# Mutations in a minibinder against Halobacteriaceae CTP synthetase

The target was CTP synthetase from Halobacteriaceae.

Target sequence: MHALVVGGAGTDIADALEAEGVDVTRLEGVVSGDRLEDAGVADADLLVVADSNEATAVPVAHEHNPDIRTVAYTGDGVPEFIKGVLDLTVDPALLDATAVAEELAA

Starting binder sequence: SYFEELKAYLENVLVLMKYITEYLIDKIDDLDDLEEAHNFFKNFMDEDVQEYKKYEEYDEDLVDKVEEAYNIFKDKYYERKKELQ

Folding the sequences together gives this model.
Amino acid sequence: MHALVVGGAGTDIADALEAEGVDVTRLEGVVSGDRLEDAGVADADLLVVADSNEATAVPVAHEHNPDIRTVAYTGDGVPEFIKGVLDLTVDPALLDATAVAEELAA
Amino acid sequence: SYFEELKAYLENVLVLMKYITEYLIDKIDDLDDLEEAHNFFKNFMDEDVQEYKKYEEYDEDLVDKVEEAYNIFKDKYYERKKELQ
Repeated sequence: MHALVVGGAGTDIADALEAEGVDVTRLEGVVSGDRLEDAGVADADLLVVADSNEATAVPVAHEHNPDIRTVAYTGDGVPEFIKGVLDLTVDPALLDATAVAEELAA
Repeated sequence: SYFEELKAYLENVLVLMKYITEYLIDKIDDLDDLEEAHNFFKNFMDEDVQEYKKYEEYDEDLVDKVEEAYNIFKDKYYERKKELQ
């Protein structure tokens, strides 16, 4: 399983996914289509957005890989209209990174 | 660089804006959620796009595409807003 984790707040979820045996590529800053391609989005199983400011990468990832699962794991949440472009939104206050990573890796 | 990051952000928001307009805006049933979407793209146009245009090397074609997408979004937004009122 290959996951892309975008956002500087994604250390905990990225570490938890790696502990589950997931191959994780970590991206910080604004994630262009070129950066997503270089990170292997075309063959990735999972995109995790750990910073709400990086949720704009989700539609771009879908353009490169229509089957990719998209998850927001953000402390500040995402606007309601953004939830429509995501497969799952998880509040870190409700479910810790270990529990979420176990569920995503299953 | 900040310039390249800002350009990438415009490209990402362009994709998001076109996706929202084509697939999701007709599914937004709450006026507050619809206004949140409009405010997001309006602030993007007023702040991020204007900041990008301050660079002499800014991509005019990208800005033209963003402006066109925003005008289409606005038309769908006003149409949807009427439906919900």

All structures and binding outcomes described here are computational predictions, and none was measured experimentally.

## The two binder helices facing the target

Round 1 introduced p.Tyr19Glu/p.Phe40Trp into the starting binder, the initial reference, where Tyr19 on helix 1 rested against target Val85 and Phe40 on helix 2 against target Phe81. The pair came out ahead in the prediction and became the reference. Trp40 kept the Phe81 contact, while Glu19 only grazed target Pro59, His62 and Val85. The larger indole may cover more hydrophobic surface, but neither mutation was tested alone.

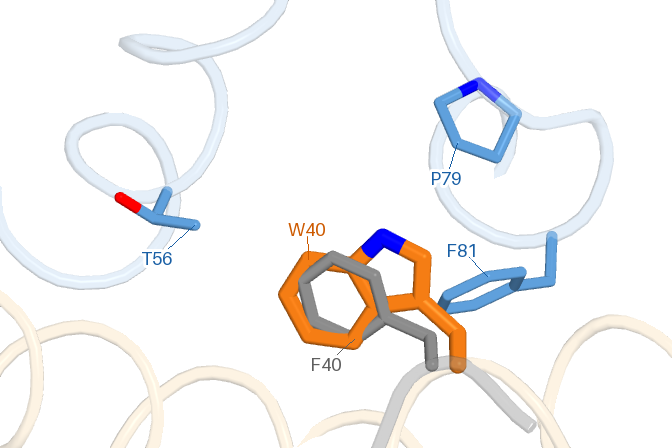
Binder p.Phe40Trp near target Thr56, Pro79 and Phe81, with the old side chain gray, the new one orange and target residues blue. Throughout, dashed lines are the polar contacts of just the one model drawn; a bond that most other predictions lack is treated as absent in the text.

Round 2 added p.Glu5Asp/p.Tyr23Lys on helix 1. Glu5 lay against target Val30, and Tyr23 had no persistent target contact. The calculation favored this pair, which was carried forward. Asp5 still met Val30 and Lys23 found no steady partner, so the contacts do not explain the gain.

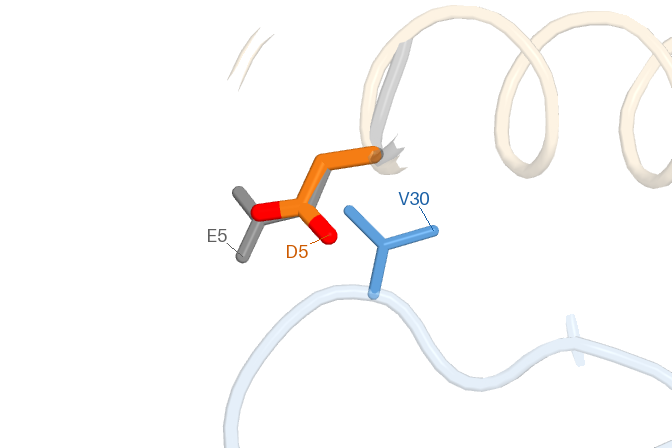
Binder p.Glu5Asp beside target Val30.

## The middle of helix 1 and target Pro59

In round 3, p.Val13Thr/p.Leu16Tyr replaced a valine that brushed target Thr56 and a leucine seated on target Pro59. Predicted affinity fell sharply, and no reliable binding pose emerged. Tyrosine may be too bulky or polar for the leucine's site, although threonine could also have weakened the helix.

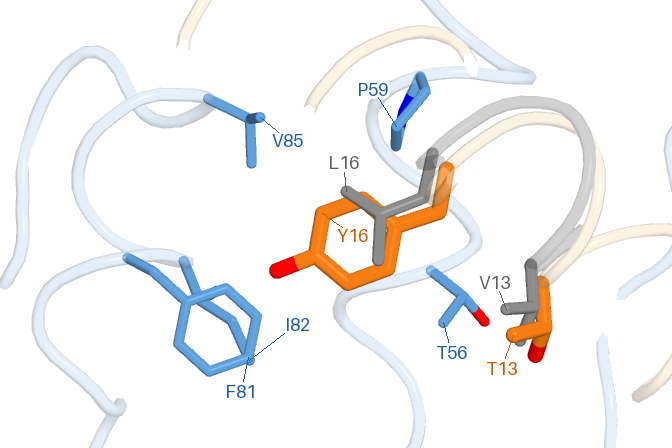
Binder p.Val13Thr/p.Leu16Tyr with target Thr56, Pro59, Phe81, Ile82 and Val85.

Round 4 tested p.Val15Ala, trimming a side chain that contacted target Pro59, Val60 and Glu63. The variant came out behind the reference in the prediction. Ala15 reached only Pro59, while binder Glu19 gained a hydrogen bond to target His62 and packing against Val85. In this background, those gains apparently did not offset the lost valine contacts.

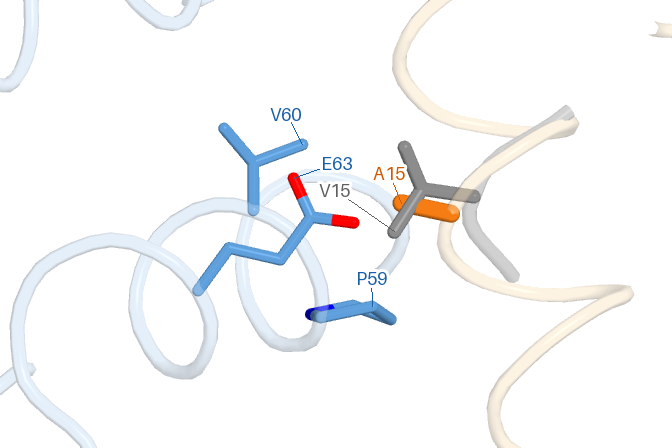
Binder p.Val15Ala facing target Pro59, Val60 and Glu63.

Round 5, p.Glu4Lys/p.Val15Ala, combined the same truncation with a charge reversal at Glu4, which had no lasting target contact. It was disfavored by the calculation. Lys4 remained unengaged, and Ala15 retained target Pro59 and Val60 but lost Glu63. Binder Glu19 made the same gains as before, whereas Glu36 lost target Pro79 and Trp40 lost a contact with target Thr56 present in the reference. The shared alanine was the likeliest cause.

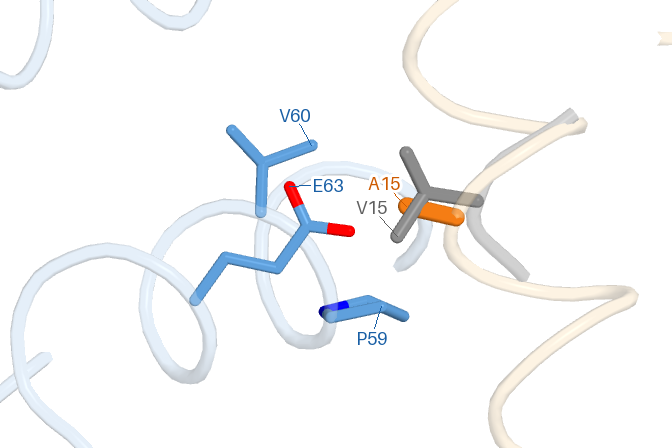
Binder p.Val15Ala, from the double mutant, with target Pro59, Val60 and Glu63.

## Around target Phe81 and along helix 1

Round 6 introduced p.Leu24Ser/p.Ala37Tyr, where Leu24 had touched target Gly84 and Ala37 had sat against target Phe81. The pair was predicted to destabilize the complex severely, and the binder could not be placed with confidence. Crowding of Phe81 by tyrosine and loss of the leucine's nonpolar surface were both plausible causes.

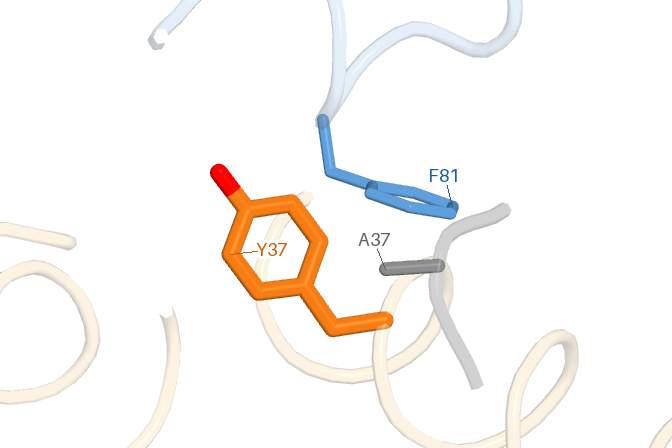
Binder p.Ala37Tyr next to target Phe81.

Round 7 made p.Asp33Glu/p.Phe41Tyr on helix 2. Asp33 lay against the similarly charged target Glu80, and Phe41 contacted target Phe81. Predicted affinity was essentially unchanged, and the reference was kept. Glu33 reached both Glu80 and Phe81, while Tyr41 lost steady contact. Binder Leu16 also gained target Val85, Met17 gained target Phe81, and Glu36 formed a hydrogen bond to the Phe81 backbone. Gains and losses may have cancelled, with the like charges still adjacent.

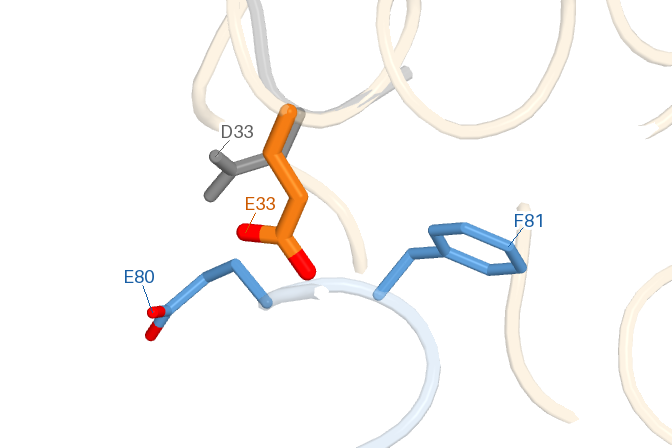
Binder p.Asp33Glu alongside target Glu80 and Phe81.

The mutations in round 8 were p.Ala8Val/p.Glu36Trp. Ala8 skimmed target Val30 and Ser32, while Glu36 packed against target Pro79 and Phe81 and hydrogen-bonded to the Glu80 backbone. The calculation strongly disfavored the pair. Val8 engaged both its neighbors more fully, but Trp36 kept only Pro79. Binder Trp40 lost target Thr56, and Glu19 gained target Val85. A poor fit of the indole beside Phe81 may have been responsible, though Val8 could have contributed.

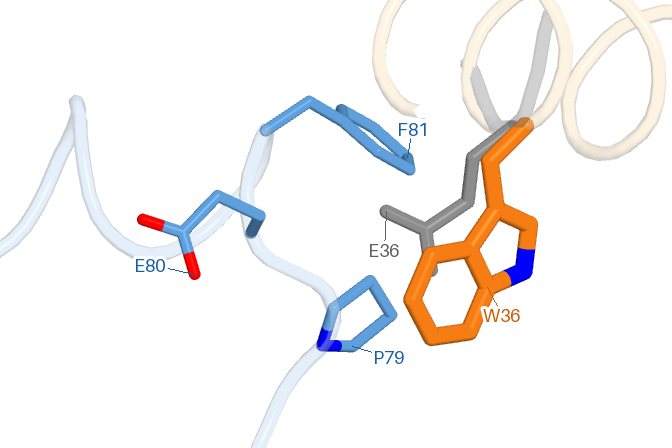
Binder p.Glu36Trp with target Pro79, Glu80 and Phe81.

Round 9, p.Val15Trp/p.Phe41Val, enlarged the residue resting on target Pro59, Val60 and Glu63 and shrank one resting on target Phe81. This design finished far behind in the prediction and yielded no dependable pose. Tryptophan may not fit against the target helix, and valine at position 41 may have removed useful aromatic packing.

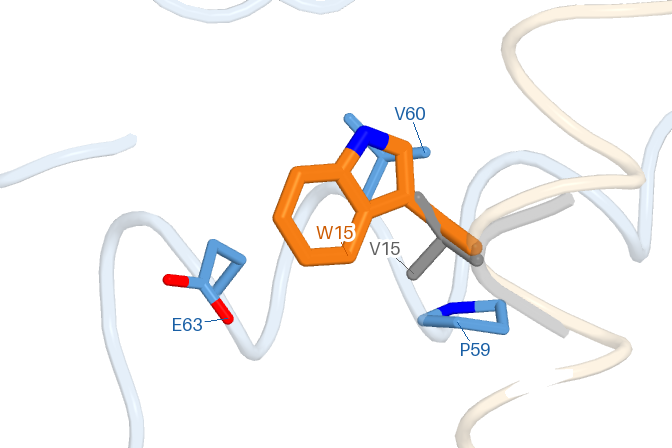
Binder p.Val15Trp opposite target Pro59, Val60 and Glu63.

## Helix 1 at the target's Val30 loop and Val60 helix

In round 10, p.Ala8Gly removed the methyl group that lightly touched target Val30 and Ser32. The calculation showed no clear preference, so alanine stayed. Gly8 kept only a glancing contact with Val30, suggesting that the methyl contributed little.

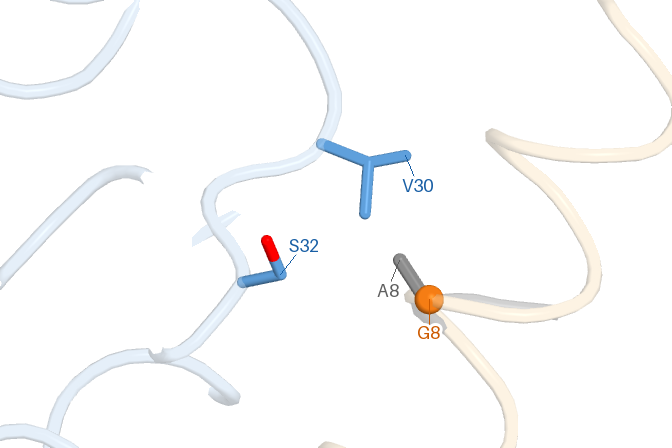
Binder p.Ala8Gly near target Val30 and Ser32.

Round 11 tested p.Tyr9Phe at a residue in marginal contact with target Val30, Asn53 and Thr56. The variant was about level with the reference in the prediction and was not adopted. Phe9 made the same light contacts, so the hydroxyl appeared dispensable.

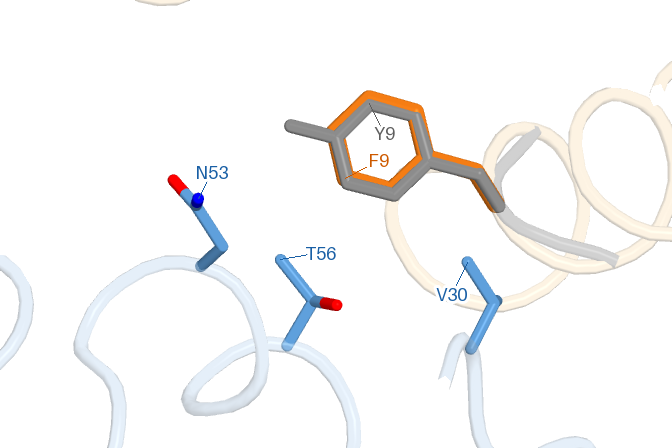
Binder p.Tyr9Phe with target Val30, Asn53 and Thr56.

With p.Val15Met, round 12 placed a longer, flexible side chain where valine met target Pro59, Val60 and Glu63. Predicted affinity fell. Met15 held only Val60, and binder Trp40 lost target Thr56, although Glu19 gained target Val85. The compact, branched valine probably matched this surface better.

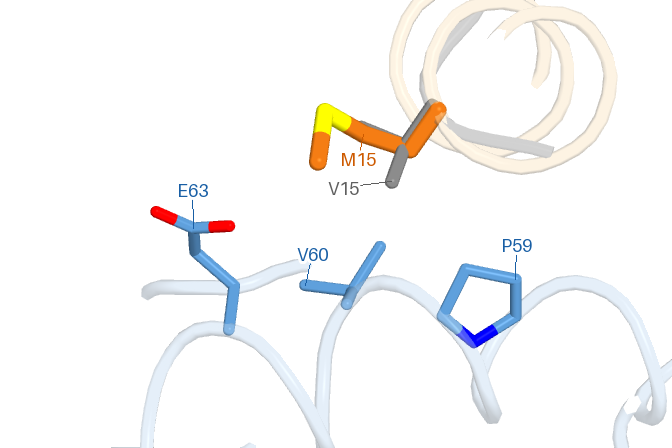
Binder p.Val15Met beside target Pro59, Val60 and Glu63.

## Contacts with the target backbone at Val31 and Glu80

Round 13 combined p.Leu16Met/p.Glu36Gly, changing the leucine on target Pro59 and the glutamate spanning target Pro79 to Phe81. The pair was predicted to destabilize the complex greatly. Met16 contacted target Thr56 and Pro59, Gly36 scarcely reached Phe81, and binder Trp40 lost Thr56. Glycine probably cost both packing and helix stability, but its effect was not separated from that of methionine.

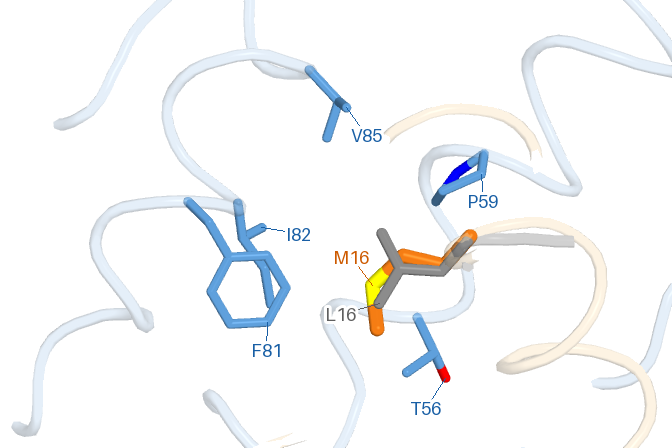
Binder p.Leu16Met among target Thr56, Pro59, Phe81, Ile82 and Val85.

Round 14 introduced p.Asn12Leu. Asn12 hydrogen-bonded to the backbone of target Val31 and nestled against target Thr56 and Val60. Predicted affinity dropped steeply, leaving no trustworthy pose. Leucine is similar in size but lacks a hydrogen-bonding side chain, which suggested that the amide helped anchor helix 1.

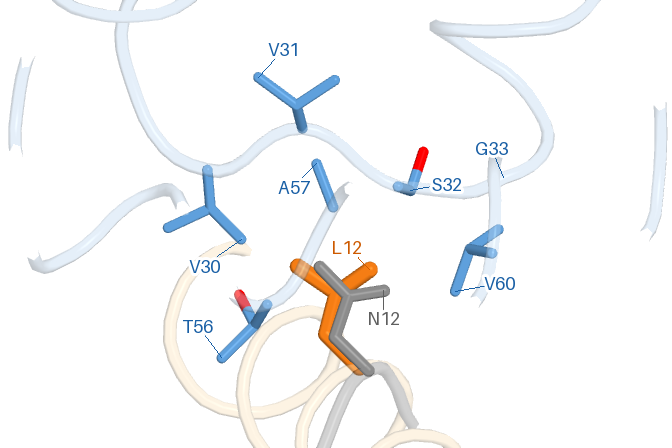
Binder p.Asn12Leu with target Val30 to Gly33, Thr56, Ala57 and Val60.

In round 15, p.Glu36Phe replaced the glutamate that bonded to the target Glu80 backbone and lay against Pro79 and Phe81. The prediction barely moved, and the reference stood. Phe36 preserved both packing contacts without the hydrogen bond, and binder Trp40 again lost target Thr56. Those two losses were therefore tolerable here. Coverage of both Pro79 and Phe81, which neither tryptophan nor glycine had provided, seemed to matter more.

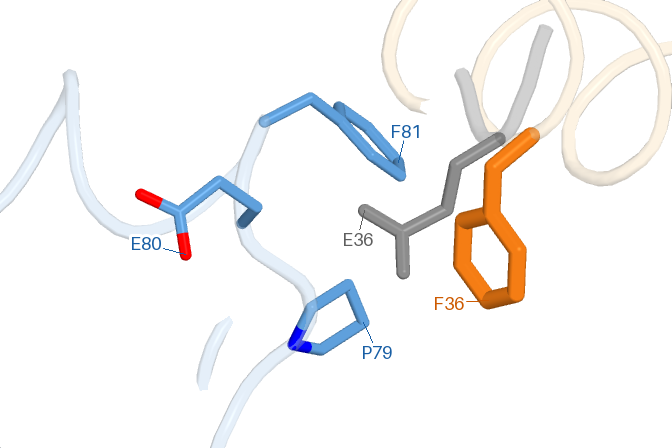
Binder p.Glu36Phe against target Pro79, Glu80 and Phe81.

Round 16 applied p.Ala8Tyr/p.Asn12Trp to the alanine near target Val30 and Ser32 and the asparagine bonded to target Val31. The calculation heavily disfavored the design and settled on no convincing pose. Loss of the asparagine could have sufficed, as in round 14, and two large rings may also have crowded the target loop.

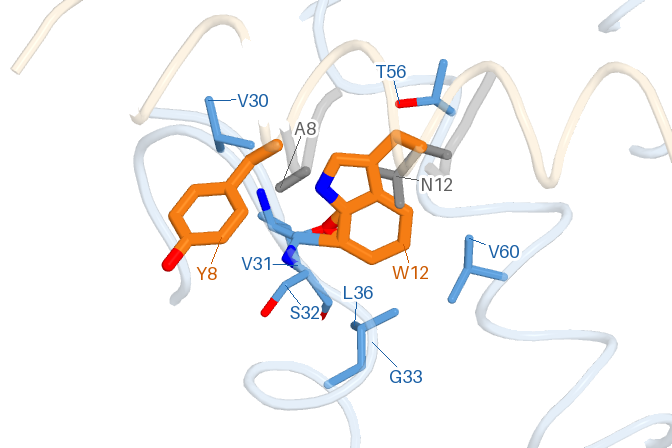
Binder p.Ala8Tyr/p.Asn12Trp with target Val30 to Gly33, Leu36, Thr56 and Val60.

## Positions facing target Glu80 and Glu63

Round 17 tested p.Asp33Val at the aspartate lying against the negatively charged target Glu80. Predicted affinity rose markedly, and the variant became the reference. Val33 packed against both Glu80 and Phe81, while binder Glu36 added packing with Glu80 and a hydrogen bond to the Phe81 backbone. Round 7 had produced similar contacts with glutamate and no net gain, albeit alongside another mutation, so relief of charge repulsion was a likely explanation.

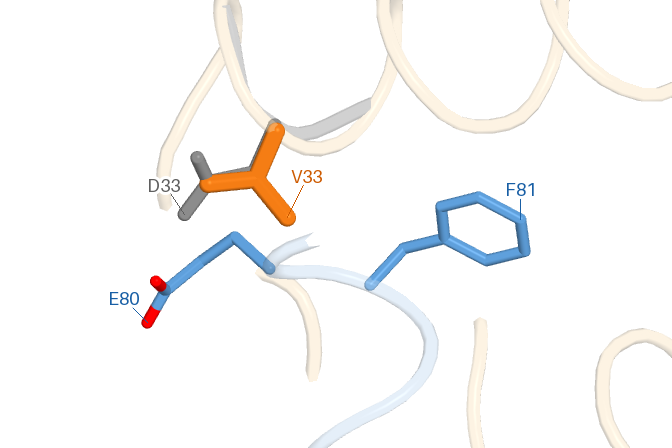
Binder p.Asp33Val next to target Glu80 and Phe81.

Round 18 applied p.Val15Ala to this new reference, in which Val15 still touched target Pro59, Val60 and Glu63. The two designs came out about even in the prediction, and valine was retained. Ala15 kept only Pro59, but binder Ala8 gained packing with target Ser32, Leu16 reached target Ile82, and Glu19 hydrogen-bonded to target His62. These contacts, or the improved fit around Val33, may have cushioned a previously costly truncation.

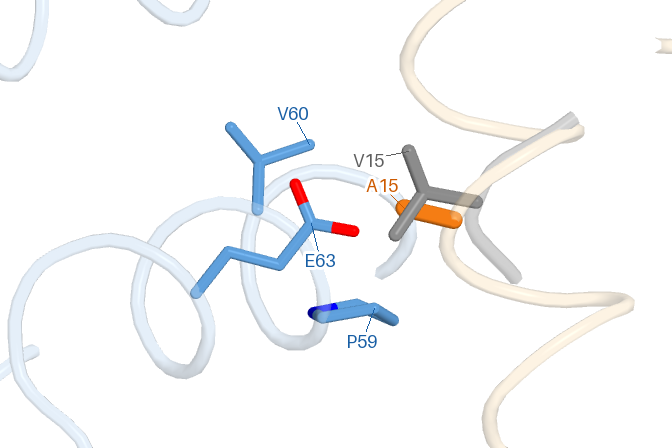
Binder p.Val15Ala with target Pro59, Val60 and Glu63.

## The interface as a whole

The best design was that of round 17, carrying p.Glu5Asp/p.Tyr19Glu/p.Tyr23Lys/p.Asp33Val/p.Phe40Trp. It came out far ahead of the starting binder in the prediction, with a confidently modelled interface.

Final binder sequence: SYFEDLKAYLENVLVLMKEITEKLIDKIDDLDVLEEAHNWFKNFMDEDVQEYKKYEEYDEDLVDKVEEAYNIFKDKYYERKKELQ

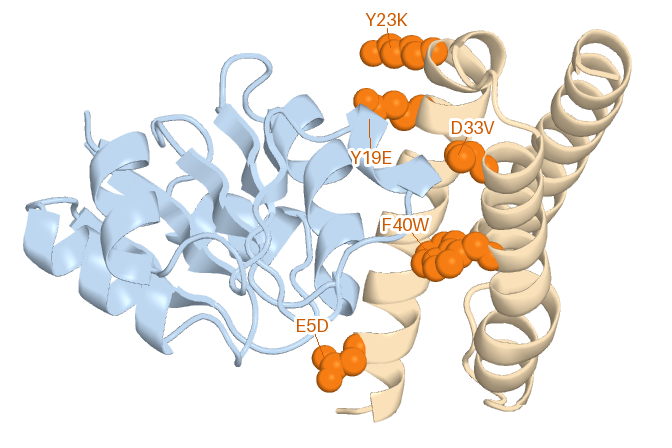
The final complex, with the target pale blue, the binder pale orange and side chains that differ from the start as orange spheres.

On binder helix 1, the predictions favor asparagine at position 12, where it bonds to the target Val31 backbone and packs against Thr56 and Val60. Compact valine suits position 15 over target Pro59, Val60 and Glu63, with alanine matching it only once Val33 was present. Binder Leu16, Ile20 and Leu24 extend the aliphatic face across target Pro59, Phe81, Gly84 and Val85.

On helix 2, the predictions favor surrounding target Phe81 with nonpolar surface. The best design did so with valine at position 33, a small alanine at 37 and aromatic rings at 40 and 41, though only the valine's benefit was isolated. Position 36 appears to need a side chain covering both target Pro79 and Phe81, as glutamate and phenylalanine did.

The calculations argue against an acidic residue at binder position 33 beside target Glu80, and against hydrophobic replacements for binder Asn12. Large aromatics at binder positions 8, 15, 16 and 37, and glycine or tryptophan at 36, also warrant caution, although each appeared only in a strongly disfavored double mutant and cannot be blamed individually.